Target, a glycosyl hydrolase 115 C-terminal domain-containing protein from an unclassified Bacteroides (possibly one domain of it): MGSFTIEGYGGVSVILRVPVRNPTEAIKQKVNGFIESNGYVSMEAENYTRSVDRPPVSWLRIPGLGRTLSGITPVPVTYPAQETAGDGPRLEYQVHLFSSGEIKIRAYLFPTLDFHYSGGLKYTISIDDEDLQIINIHEGATNRVWEQWLRNNINLQVSKHYADRPGDHTVKFWMVDPGIVLEKLEVVTGESKAIFLGPAESHYQSEAEGK

Starting antibody Fv: VH: QVQLQQSGADLVRPGASVKLSCTASGFTDTDATMHWVKQRPEQGLEWIGRIRPTTGDTKYAPKFQDKATLTADTSSNTAYLQLSSLTSEDTAVYYCGRYFSLDSWGQGTTLTVSS VL: DIVMTQSQKLMSTSVGDRVSITCKASQIVDQQVAWYQQKPGQSPKPLIYLASLRHTGVPDRFTGSGSGTDFTLTINNVQSDDLADYFCLQAKNGRATFGAGTKLELK

The predicted pose of the binder on its target:
């Protein structure tokens, strides 16, 4: 049995208690990262487990971007498109899944224009190092779609991935083009609606149990 | 930057087993998959398999399913390739590489199986 | 198992030429293709991954293209330093397969 505290707007918090599959002492000590519950893992962009810079490129936190959330963006914005996979600039999010098989990753992005005139700004995303996918955040954007993104302060992108087993995995989000601003990632393993701000951030547990 | 340092050349008898190593330095990504590639003299590259060090999960090419065993030690950033029941067909240079993009390669280990 | 076919085993070229090396997958591999350069006695050097993205330090005269099953590595303005073996790799579904390689040499 484990418990989670969920923080909402206005300082409201809720303790959520969930059963843990095979809750042995070893599982508690070996679980590291954001924990799947209720068919998803939700992660605020700023709470990455690890960032990888590639100087002069680094990751900048933008407090209060959008309605309430911080964004994370690679800087400088004038730097050329980057190589992905391997050592490229990236954010890593450790997750612990109880599910396996086909999953989706939702990336909640701040709506930005393609100011590089590159045919759309891109990022690369994976579960672990397998089946990497390049996502163009402007692909298929009509004026009507763009207006909806601005109204909601969210450009939502979805990619399909495969988790070959339950357990510890790493979600990797690479810069391809500067100008991408990530606000939230969500791994969808069950039924979870793509609502305006996505679900509240999932519980994080580190190997150093306790704080 | 990242360097993948492989164990030295080895000479072994047919029928024996050998364990080759590959140690990463300069950048420690304990979640990076480690891959092994075989190259016989004057021949192309063959992917053997890969391991995710943090979980021990492996995938192998079918040809190597019964020949190779991949292991890893995250505390030392070292991946291992064990080859069993060696024959002359196993004489080759063996490379390790990082990620499916193989963005870093080791210097290679020459294995000679003498009759 | 997905077979990667490099139909050109040997290509002869001249400095300054444009050369295209092809690789065909037996099944759809989307963008999961990489290209490597190998010179005698050396480890392979990564050039292209995800079909079209250049690895750091690779000159822009190397260009990767294709998706699905048909992939091409193009070398514009060939230099003498580009004479090497070139291998494609597919990595769909967590398993990889190399093509047999294409040797590029001077006429």
């Amino acid at each position: 049995m484990g418990s989670f505290t969920i923080e909402g707007y206005g300082g409201v918090s809720v303790i959520l208690r969930v059963p843990v599959r095979n809750p042995t002492e070893a599982i508690k000590q070996k679980v590291n990262g954001f924990i799947e519950s209720n068919g998803y893992v939700s992660m605020e962009a700023e709470n990455y487990t690890r960032s990888v810079d590639r100087p002069p490129v680094s990751w900048l936190r933008i407090p209060g971007l959008g309605r309430t959330l911080s964004g994370i963006t690679p800087v400088p914005v004038t730097y050329p498109a980057q190589e992905t996979a391997g050592d490229g600039p990236r954010l890593e999010y450790q997750v612990h899944l109880f599910s396996s098989g086909e999953i989706k990753i939702r990336a909640y992005l701040f709506p930005t224009l393609d100011f590089h005139y590159s045919g759309g700004l891109k990022y690369t995303i994976s579960i672990d190092d397998e089946d990497l996918q390049i996502i163009n955040i402007h692909e298929g954007a009509t004026n009507r779609v763009w207006e909806q993104w601005l109204r909601n302060n969210i450009n939502l992108q979805v990619s399909k991935h495969y988790a070959d087993r339950p357990g510890d995995h790493t979600v990797k989000f690479w810069m391809v083009d500067p100008g991408i601003v990530l606000e939230k990632l969500e791994v969808v393993t069950g039924e979870s609606k793509a609502i305006f701000l996505g679900p509240a951030e999932s519980h994080y547990q580190s190997e150093a149990e306790g704080k | 930057q990242v360097q993948l340092q492989q164990s030295g050349a080895d000479l072994v008898r047919p029928g024996a087993s050998v364990k080759l190593s590959c140690t990463a330095s300069g950048f420690t990504d304990t979640d990076a998959t480690m891959h092994w590639v075989k190259q016989r003299p004057e021949q192309g590259l063959e992917w053997i398999g890969r391991i995710r060090p943090t979980t021990g999960d492996t995938k192998y090419a079918p040809k190597f399913q019964d020949k190779a065993t991949l292991t890893a030690d995250t505390s030392s950033n070292t991946a291992y390739l064990q080859l069993s029941s060696l024959t002359s067909e196993d004489t080759a240079v063996y490379y390790c590489g990082r990620y499916f993009s193989l963005d870093s390669w080791g210097q290679g280990t020459t294995l000679t199986v003498s009759s | 198992d997905i077979v990667m076919t490099q139909s050109q085993k040997l290509m002869s070229t001249s400095v300054g030429d444009r050369v295209s090396i092809t690789c065909k997958a037996s099944q759809i591999v989307d963008q999961q293709v990489a290209w490597y350069q190998q010179k005698p006695g050396q480890s392979p050097k990564p050039l292209i991954y995800l079909a079209s993205l250049r690895h750091t330090g690779v000159p822009d005269r190397f260009t990767g293209s294709g998706s699905g099953t048909d992939f091409t590595l193009t070398i514009n303005n060939v230099q003498s330093d580009d004479l090497a073996d070139y291998f494609c790799l597919q990595a769909k579904n967590g398993r990889a397969t190399f093509g047999a390689g294409t040797k590029l040499e001077l006429k």

The modelled site was strongly acidic. It centred on two target loops, Q82 to D87 and D128 to L132, flanked by strand residues such as R90, I134 and K172 and by the loop carrying R165. The heavy chain met D87, D128, E130 and R165 with complementary charges, while the light chain covered E83 to A85 and the hydrophobic pair L132 and I134.

Antibody residues carry the prefix H: or L:, target residues carry none, and numbering is sequential along each chain. All structures and effects on binding described here came from prediction, and none was measured in a laboratory. Each round mutated the parent sequence, meaning the best design up to that point.

Round 1 tested H:F27D/H:Y99L/L:H55N, which according to the structural model decreased binding. In the parent, H:F27 grazed D87, H:Y99 in CDR-H3 lay against G86 and D129, and L:H55 hydrogen-bonded to E83. The variant could not be placed reliably, so its contacts were unknown. A new carboxylate near D87 and a lost ring at H:99 were both plausible liabilities, but could not be separated.

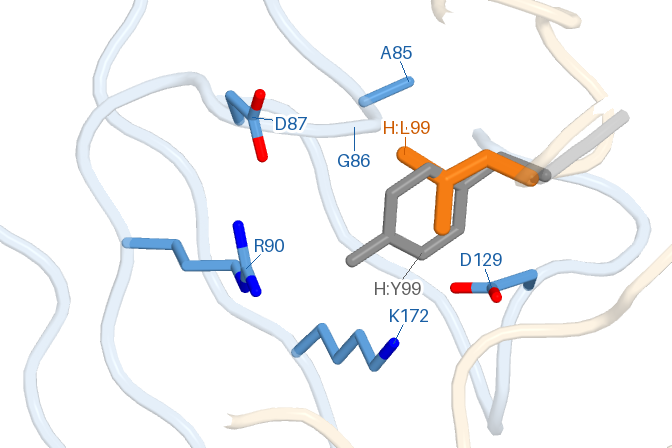
H:Y99L overlaid on the parent pose near G86, D87 and D129, with the old side chain in gray, the new one in orange and target residues in blue. Throughout, dashed lines are the polar contacts of just the one model drawn; some don't hold up in repeat predictions, and the text doesn't count them.

In round 2, the H:S101D/L:N93W variant was modelled as a much weaker binder. H:S101 had sat lightly against A85, and the backbone of L:N93 in CDR-L3 had hydrogen-bonded to D131. No dependable pose emerged. Aspartate may have been unwelcome at so acidic a site, or tryptophan too bulky beside D131.

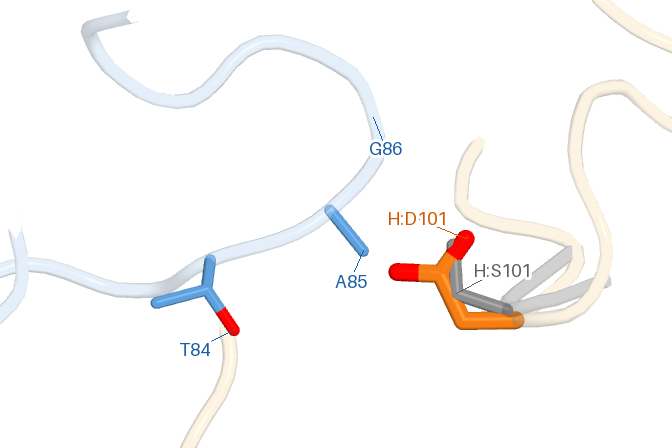
H:S101D overlaid on the parent pose beside T84, A85 and G86.

Round 3 introduced L:L50P alone, and the variant was predicted to associate far less readily. This CDR-L2 leucine had rested on L132 and I134, a hydrophobic patch amid the charges. Proline has less reach and constrains the backbone, so it probably sacrificed that contact or distorted the loop, though the modelled complex was too uncertain to say which.

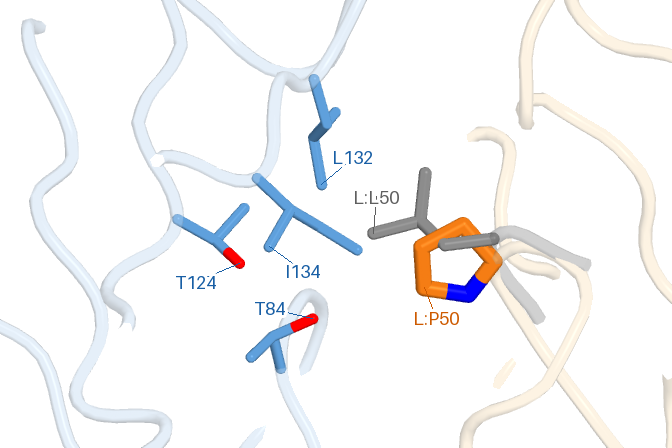
L:L50P overlaid on the parent pose near L132 and I134.

In round 4, H:R98Y/L:T56S sharply reduced predicted binding. H:R98 had formed a salt bridge with D87, and L:T56 had hydrogen-bonded to E83 through both backbone and side chain. The variant found no convincing pose. Serine retains a hydroxyl whereas tyrosine cannot replace a positive charge, making H:R98Y the likelier cause.

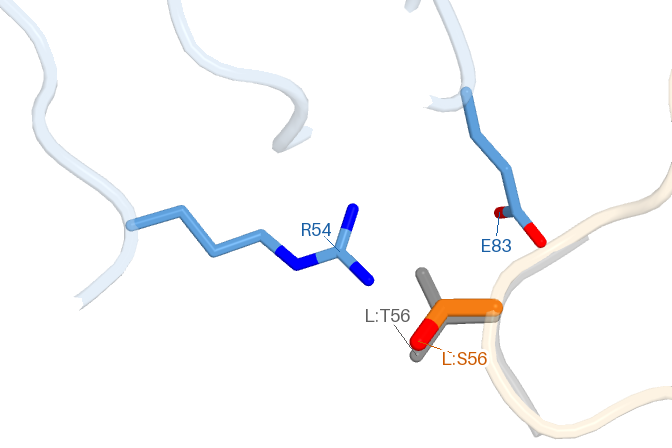
L:T56S overlaid on the parent pose near the target's R54 and E83.

The round 5 variant, H:D57E/H:S101L/L:G94S, appeared much weaker in the model. H:D57 in CDR-H2 had paired with R165 while lying close to the like-charged D164. H:S101 had only brushed A85, and L:G94 had done the same with E130 and D131. All three replacements were larger and may have crowded the interface, but without a reliable pose this remained conjecture.

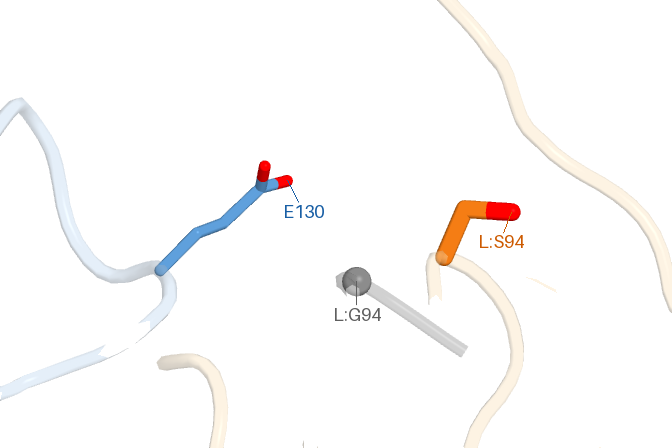
L:G94S overlaid on the parent pose beside E130.

With H:A32G/L:Y49W/L:N93R in round 6, predicted association fell steeply. H:A32 had skimmed D129, and L:N93 had held D131 through its backbone. The framework residue L:Y49 had lain along E83 to A85 and hydrogen-bonded to the T84 backbone. Tryptophan lacks that tyrosine's hydroxyl and needs more room, a possible explanation, although the binding mode was unresolved. The starting sequence remained the parent.

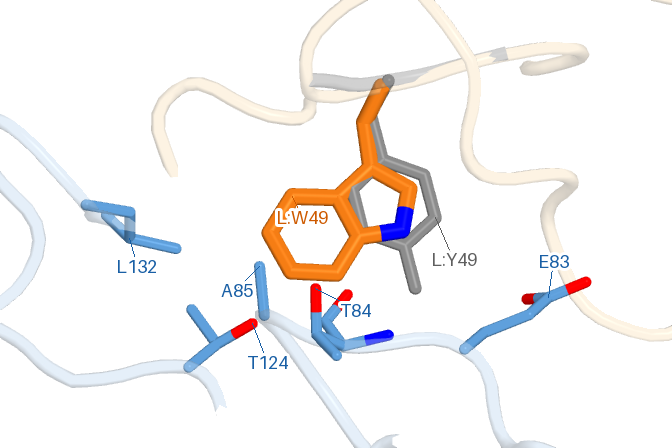
L:Y49W overlaid on the parent pose along E83, T84 and A85.

Round 7 tested H:F100N, which according to the model increased binding. The CDR-H3 phenylalanine had leaned on E130, whereas asparagine hydrogen-bonded to the backbone of D129. A small polar amide probably suited this charged loop better than a nonpolar ring.

The pose also shifted. H:R50 switched its salt bridge from E130 to D129, H:Y99 gained a hydrogen bond to D87, and L:Y49 gained one to the T84 side chain. Meanwhile, H:D29 lost its bridge to K172 and H:T33 its backbone bond to D129. The predicted benefit may therefore have come partly from reseating the antibody. H:F100N was carried forward.

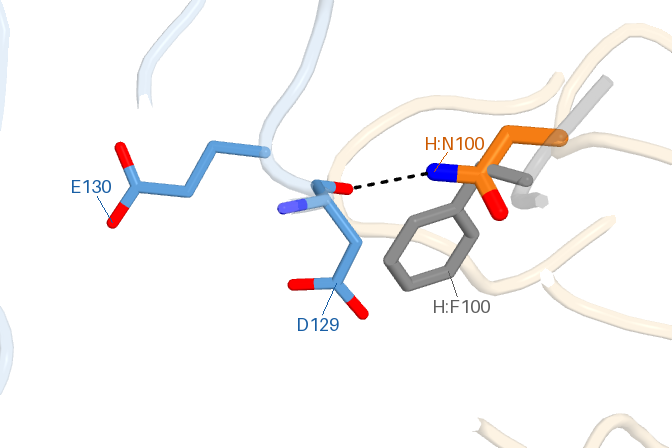
H:F100N beside D129 and E130.

In round 8, the H:Y99K variant was modelled as a far weaker binder. The tyrosine had rested against G86 and D87, hydrogen-bonding to the backbone of the first and the side chain of the second. The lysine variant had no trustworthy pose. Positive charge might seem ideal beside D87, but this position apparently needed a broad ring with a polar tip, which the leucine of round 1 also lacked.

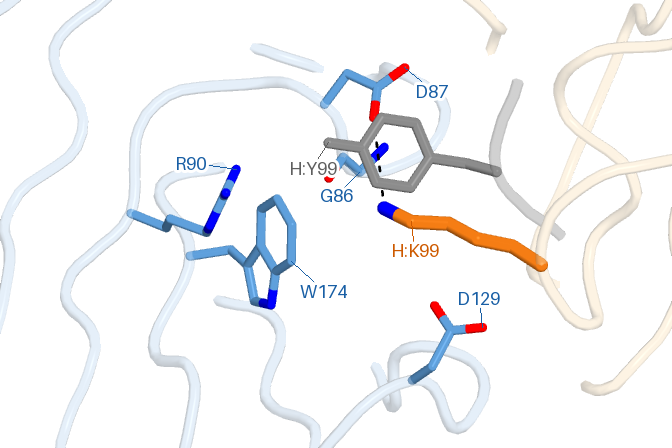
H:Y99K near G86, D87 and D129.

Round 9 combined H:D57N/L:H55R/L:N93H, and the variant was predicted to associate more readily. H:D57 had no persistent contact in this parent, while asparagine settled against R165 and removed a negative charge. L:R55 only grazed E83, giving up the histidine's hydrogen bond. L:H93 kept the backbone bond to D131, added a side-chain bond, and lay against D131 and Y162. Its compact polar ring may have fitted where tryptophan and arginine had not, though none was tested alone.

Elsewhere, H:T33 hydrogen-bonded to D129 and H:R50 returned to E130, while some light-chain packing was lost. All three mutations entered the parent sequence.

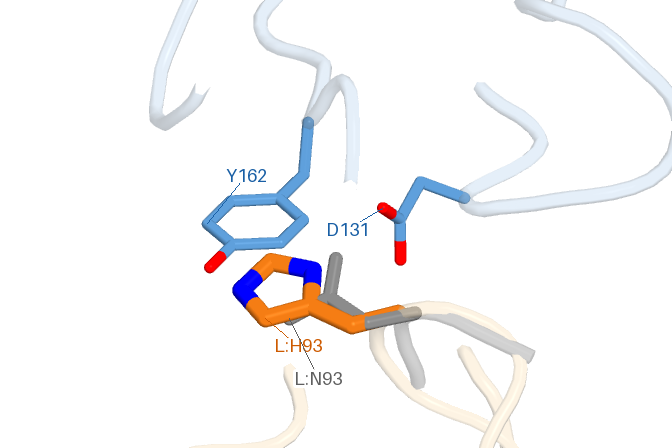
L:N93H beside D131 and Y162, with the previous binder overlaid on the new pose.

In round 10, H:T54K/H:N57W strengthened predicted binding. H:T54 had made no lasting contact, and lysine only just reached Q94 and T170. Tryptophan extended the contact at H:57 from R165 to G167 and H169. A large flat ring can lie well against arginine and an exposed glycine, so it was the likelier contributor, although the pair was not separated. L:R55 also formed a salt bridge with E83. Both mutations were kept.

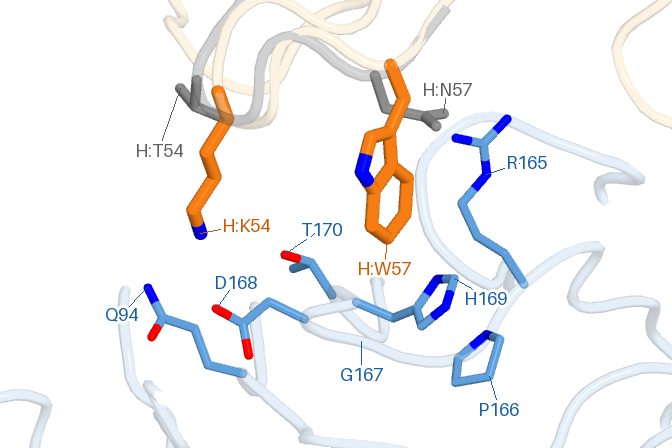
H:N57W and H:T54K near Q94, R165, G167, H169 and T170.

The round 11 variant, H:D31G/H:R98H/H:Y99K, looked much weaker in the modelled complex. H:D31 in CDR-H1 had bonded to T170 and formed a salt bridge with K172, while glycine made only glancing contacts. Histidine at H:98 lost the bridge to D87. Lysine at H:99 bonded to the G86 backbone but lost the tyrosine's packing and its bond to D87, in keeping with round 8. H:K59 also released E130. The mutations were discarded.

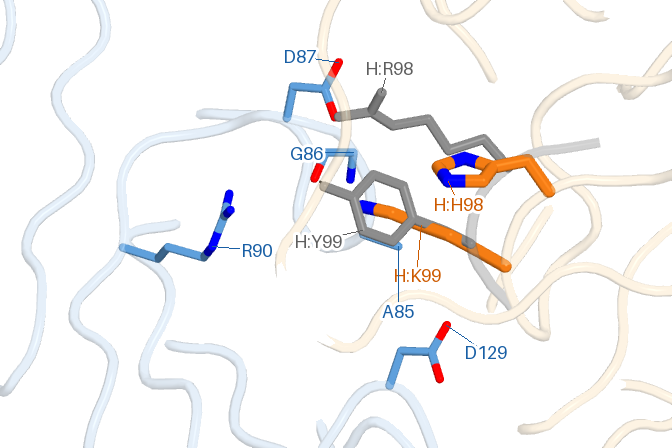
H:Y99K and H:R98H near G86, D87 and D129.

Round 12 tested H:T33H/H:R52Y, and the variant was expected to associate less readily. Histidine preserved the threonine's bonds to D129 and also touched E130. H:R52 had formed a salt bridge with D128 and hydrogen-bonded to T170 and the D168 backbone, whereas tyrosine engaged only D128, without a charge. Despite small gains nearby, the H:K59 bridge to E130 and the H:R98 bridge to D87 disappeared. Lost charge pairing probably outweighed the added contact, and the parent stood.

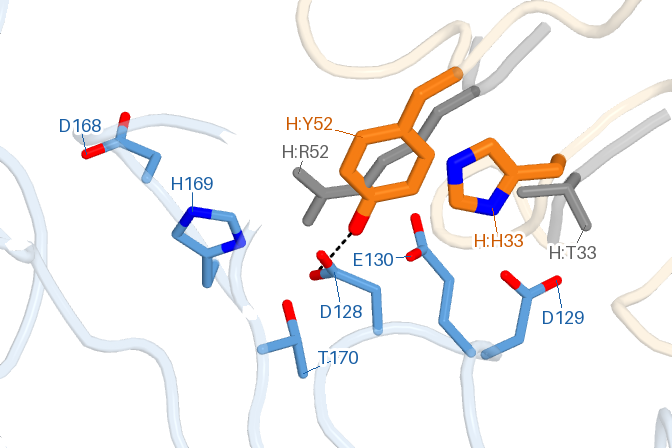
H:R52Y and H:T33H near D128, D129, E130, D168 and T170.

In round 13, H:R98K/L:Q32G left predicted binding about the same. Lysine maintained the bridge to D87, suggesting that H:98 needed a long, positively charged side chain, which neither tyrosine nor histidine had supplied. Glycine in CDR-L1 gave up the glutamine's contact with D131 and its bond to the L132 backbone, and L:L50 slipped off I134. The contacts did not explain why these losses cost so little. Neither mutation was adopted.

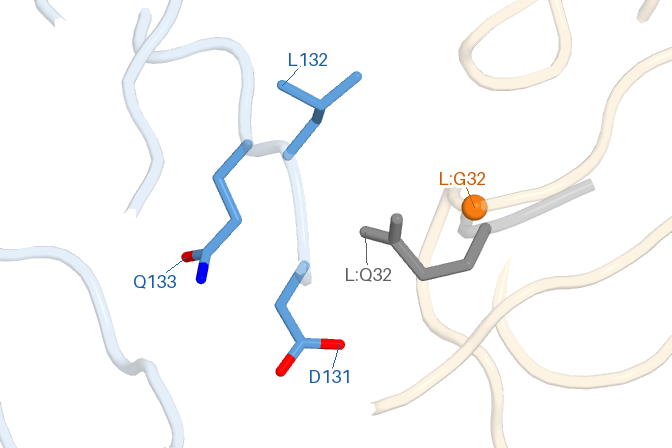
L:Q32G near D131, L132 and Q133.

The round 14 variant, H:R52E/H:W57F/L:Y49R, was modelled as a far weaker binder. Glutamate at H:52 paired with R165 but placed negative charge near D128 and D164. Phenylalanine retained R165 without reaching G167 or H169. L:R49 exchanged the tyrosine's bonds to T84 for a bridge to D131, and both H:R50 and H:K59 lost E130. The new salt bridges apparently could not make up for the repulsion and lost contacts, so the parent was retained.

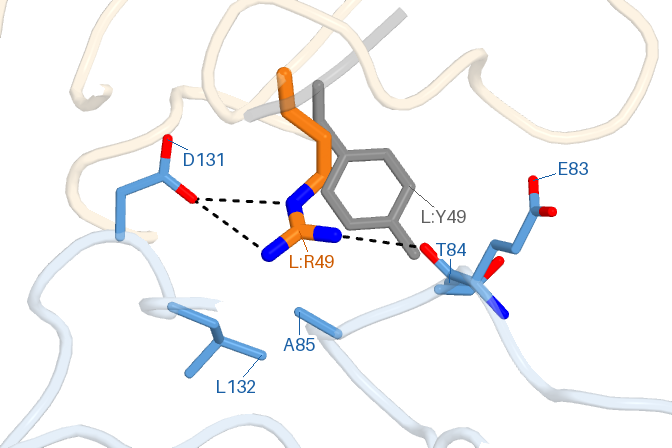
L:Y49R near E83, T84, A85 and D131.

The best design overall was the round 10 sequence, carrying H:T54K/H:D57W/H:F100N/L:H55R/L:N93H relative to the start. Its interface was modelled with confidence, and its predicted binding was far better than that of the starting antibody.

Final sequence: VH: QVQLQQSGADLVRPGASVKLSCTASGFTDTDATMHWVKQRPEQGLEWIGRIRPKTGWTKYAPKFQDKATLTADTSSNTAYLQLSSLTSEDTAVYYCGRYNSLDSWGQGTTLTVSS VL: DIVMTQSQKLMSTSVGDRVSITCKASQIVDQQVAWYQQKPGQSPKPLIYLASLRRTGVPDRFTGSGSGTDFTLTINNVQSDDLADYFCLQAKHGRATFGAGTKLELK

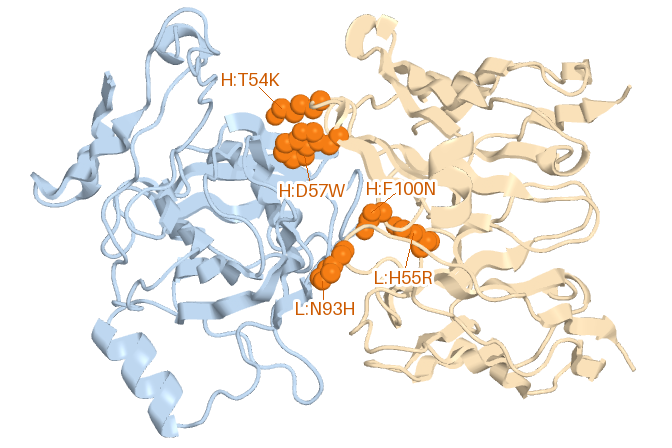
The final complex, with the target in pale blue, the antibody in pale orange and side chains that differ from the start as orange spheres.

Overall, the predictions favored positive charges matched to particular target acids: H:R52 with D128, H:R50 and H:K59 with E130, arginine or lysine at H:98 with D87, and L:R55 with E83. Compact polar residues suited the D129 to D131 stretch, namely H:T33, H:N100 and L:H93. Acidic residues had a place opposite the target's basic ones, with H:D29 facing R50 and R90, and H:D31 facing K172. Shape was supplied by tyrosine at H:99 over G86 and D87, tyrosine at L:49 beside T84, tryptophan at H:57 across R165, G167 and H169, and leucine at L:50 on L132 and I134.

The clearest things to avoid, each predicted to be costly on its own, were proline at L:50 and lysine at H:99. Combined mutations also argued, less directly, against removing the positive charge at H:52 or H:98, enlarging H:S101 or replacing L:Y49. Even on this acidic surface, the model did not favor adding positive charge at the expense of a well-seated tyrosine.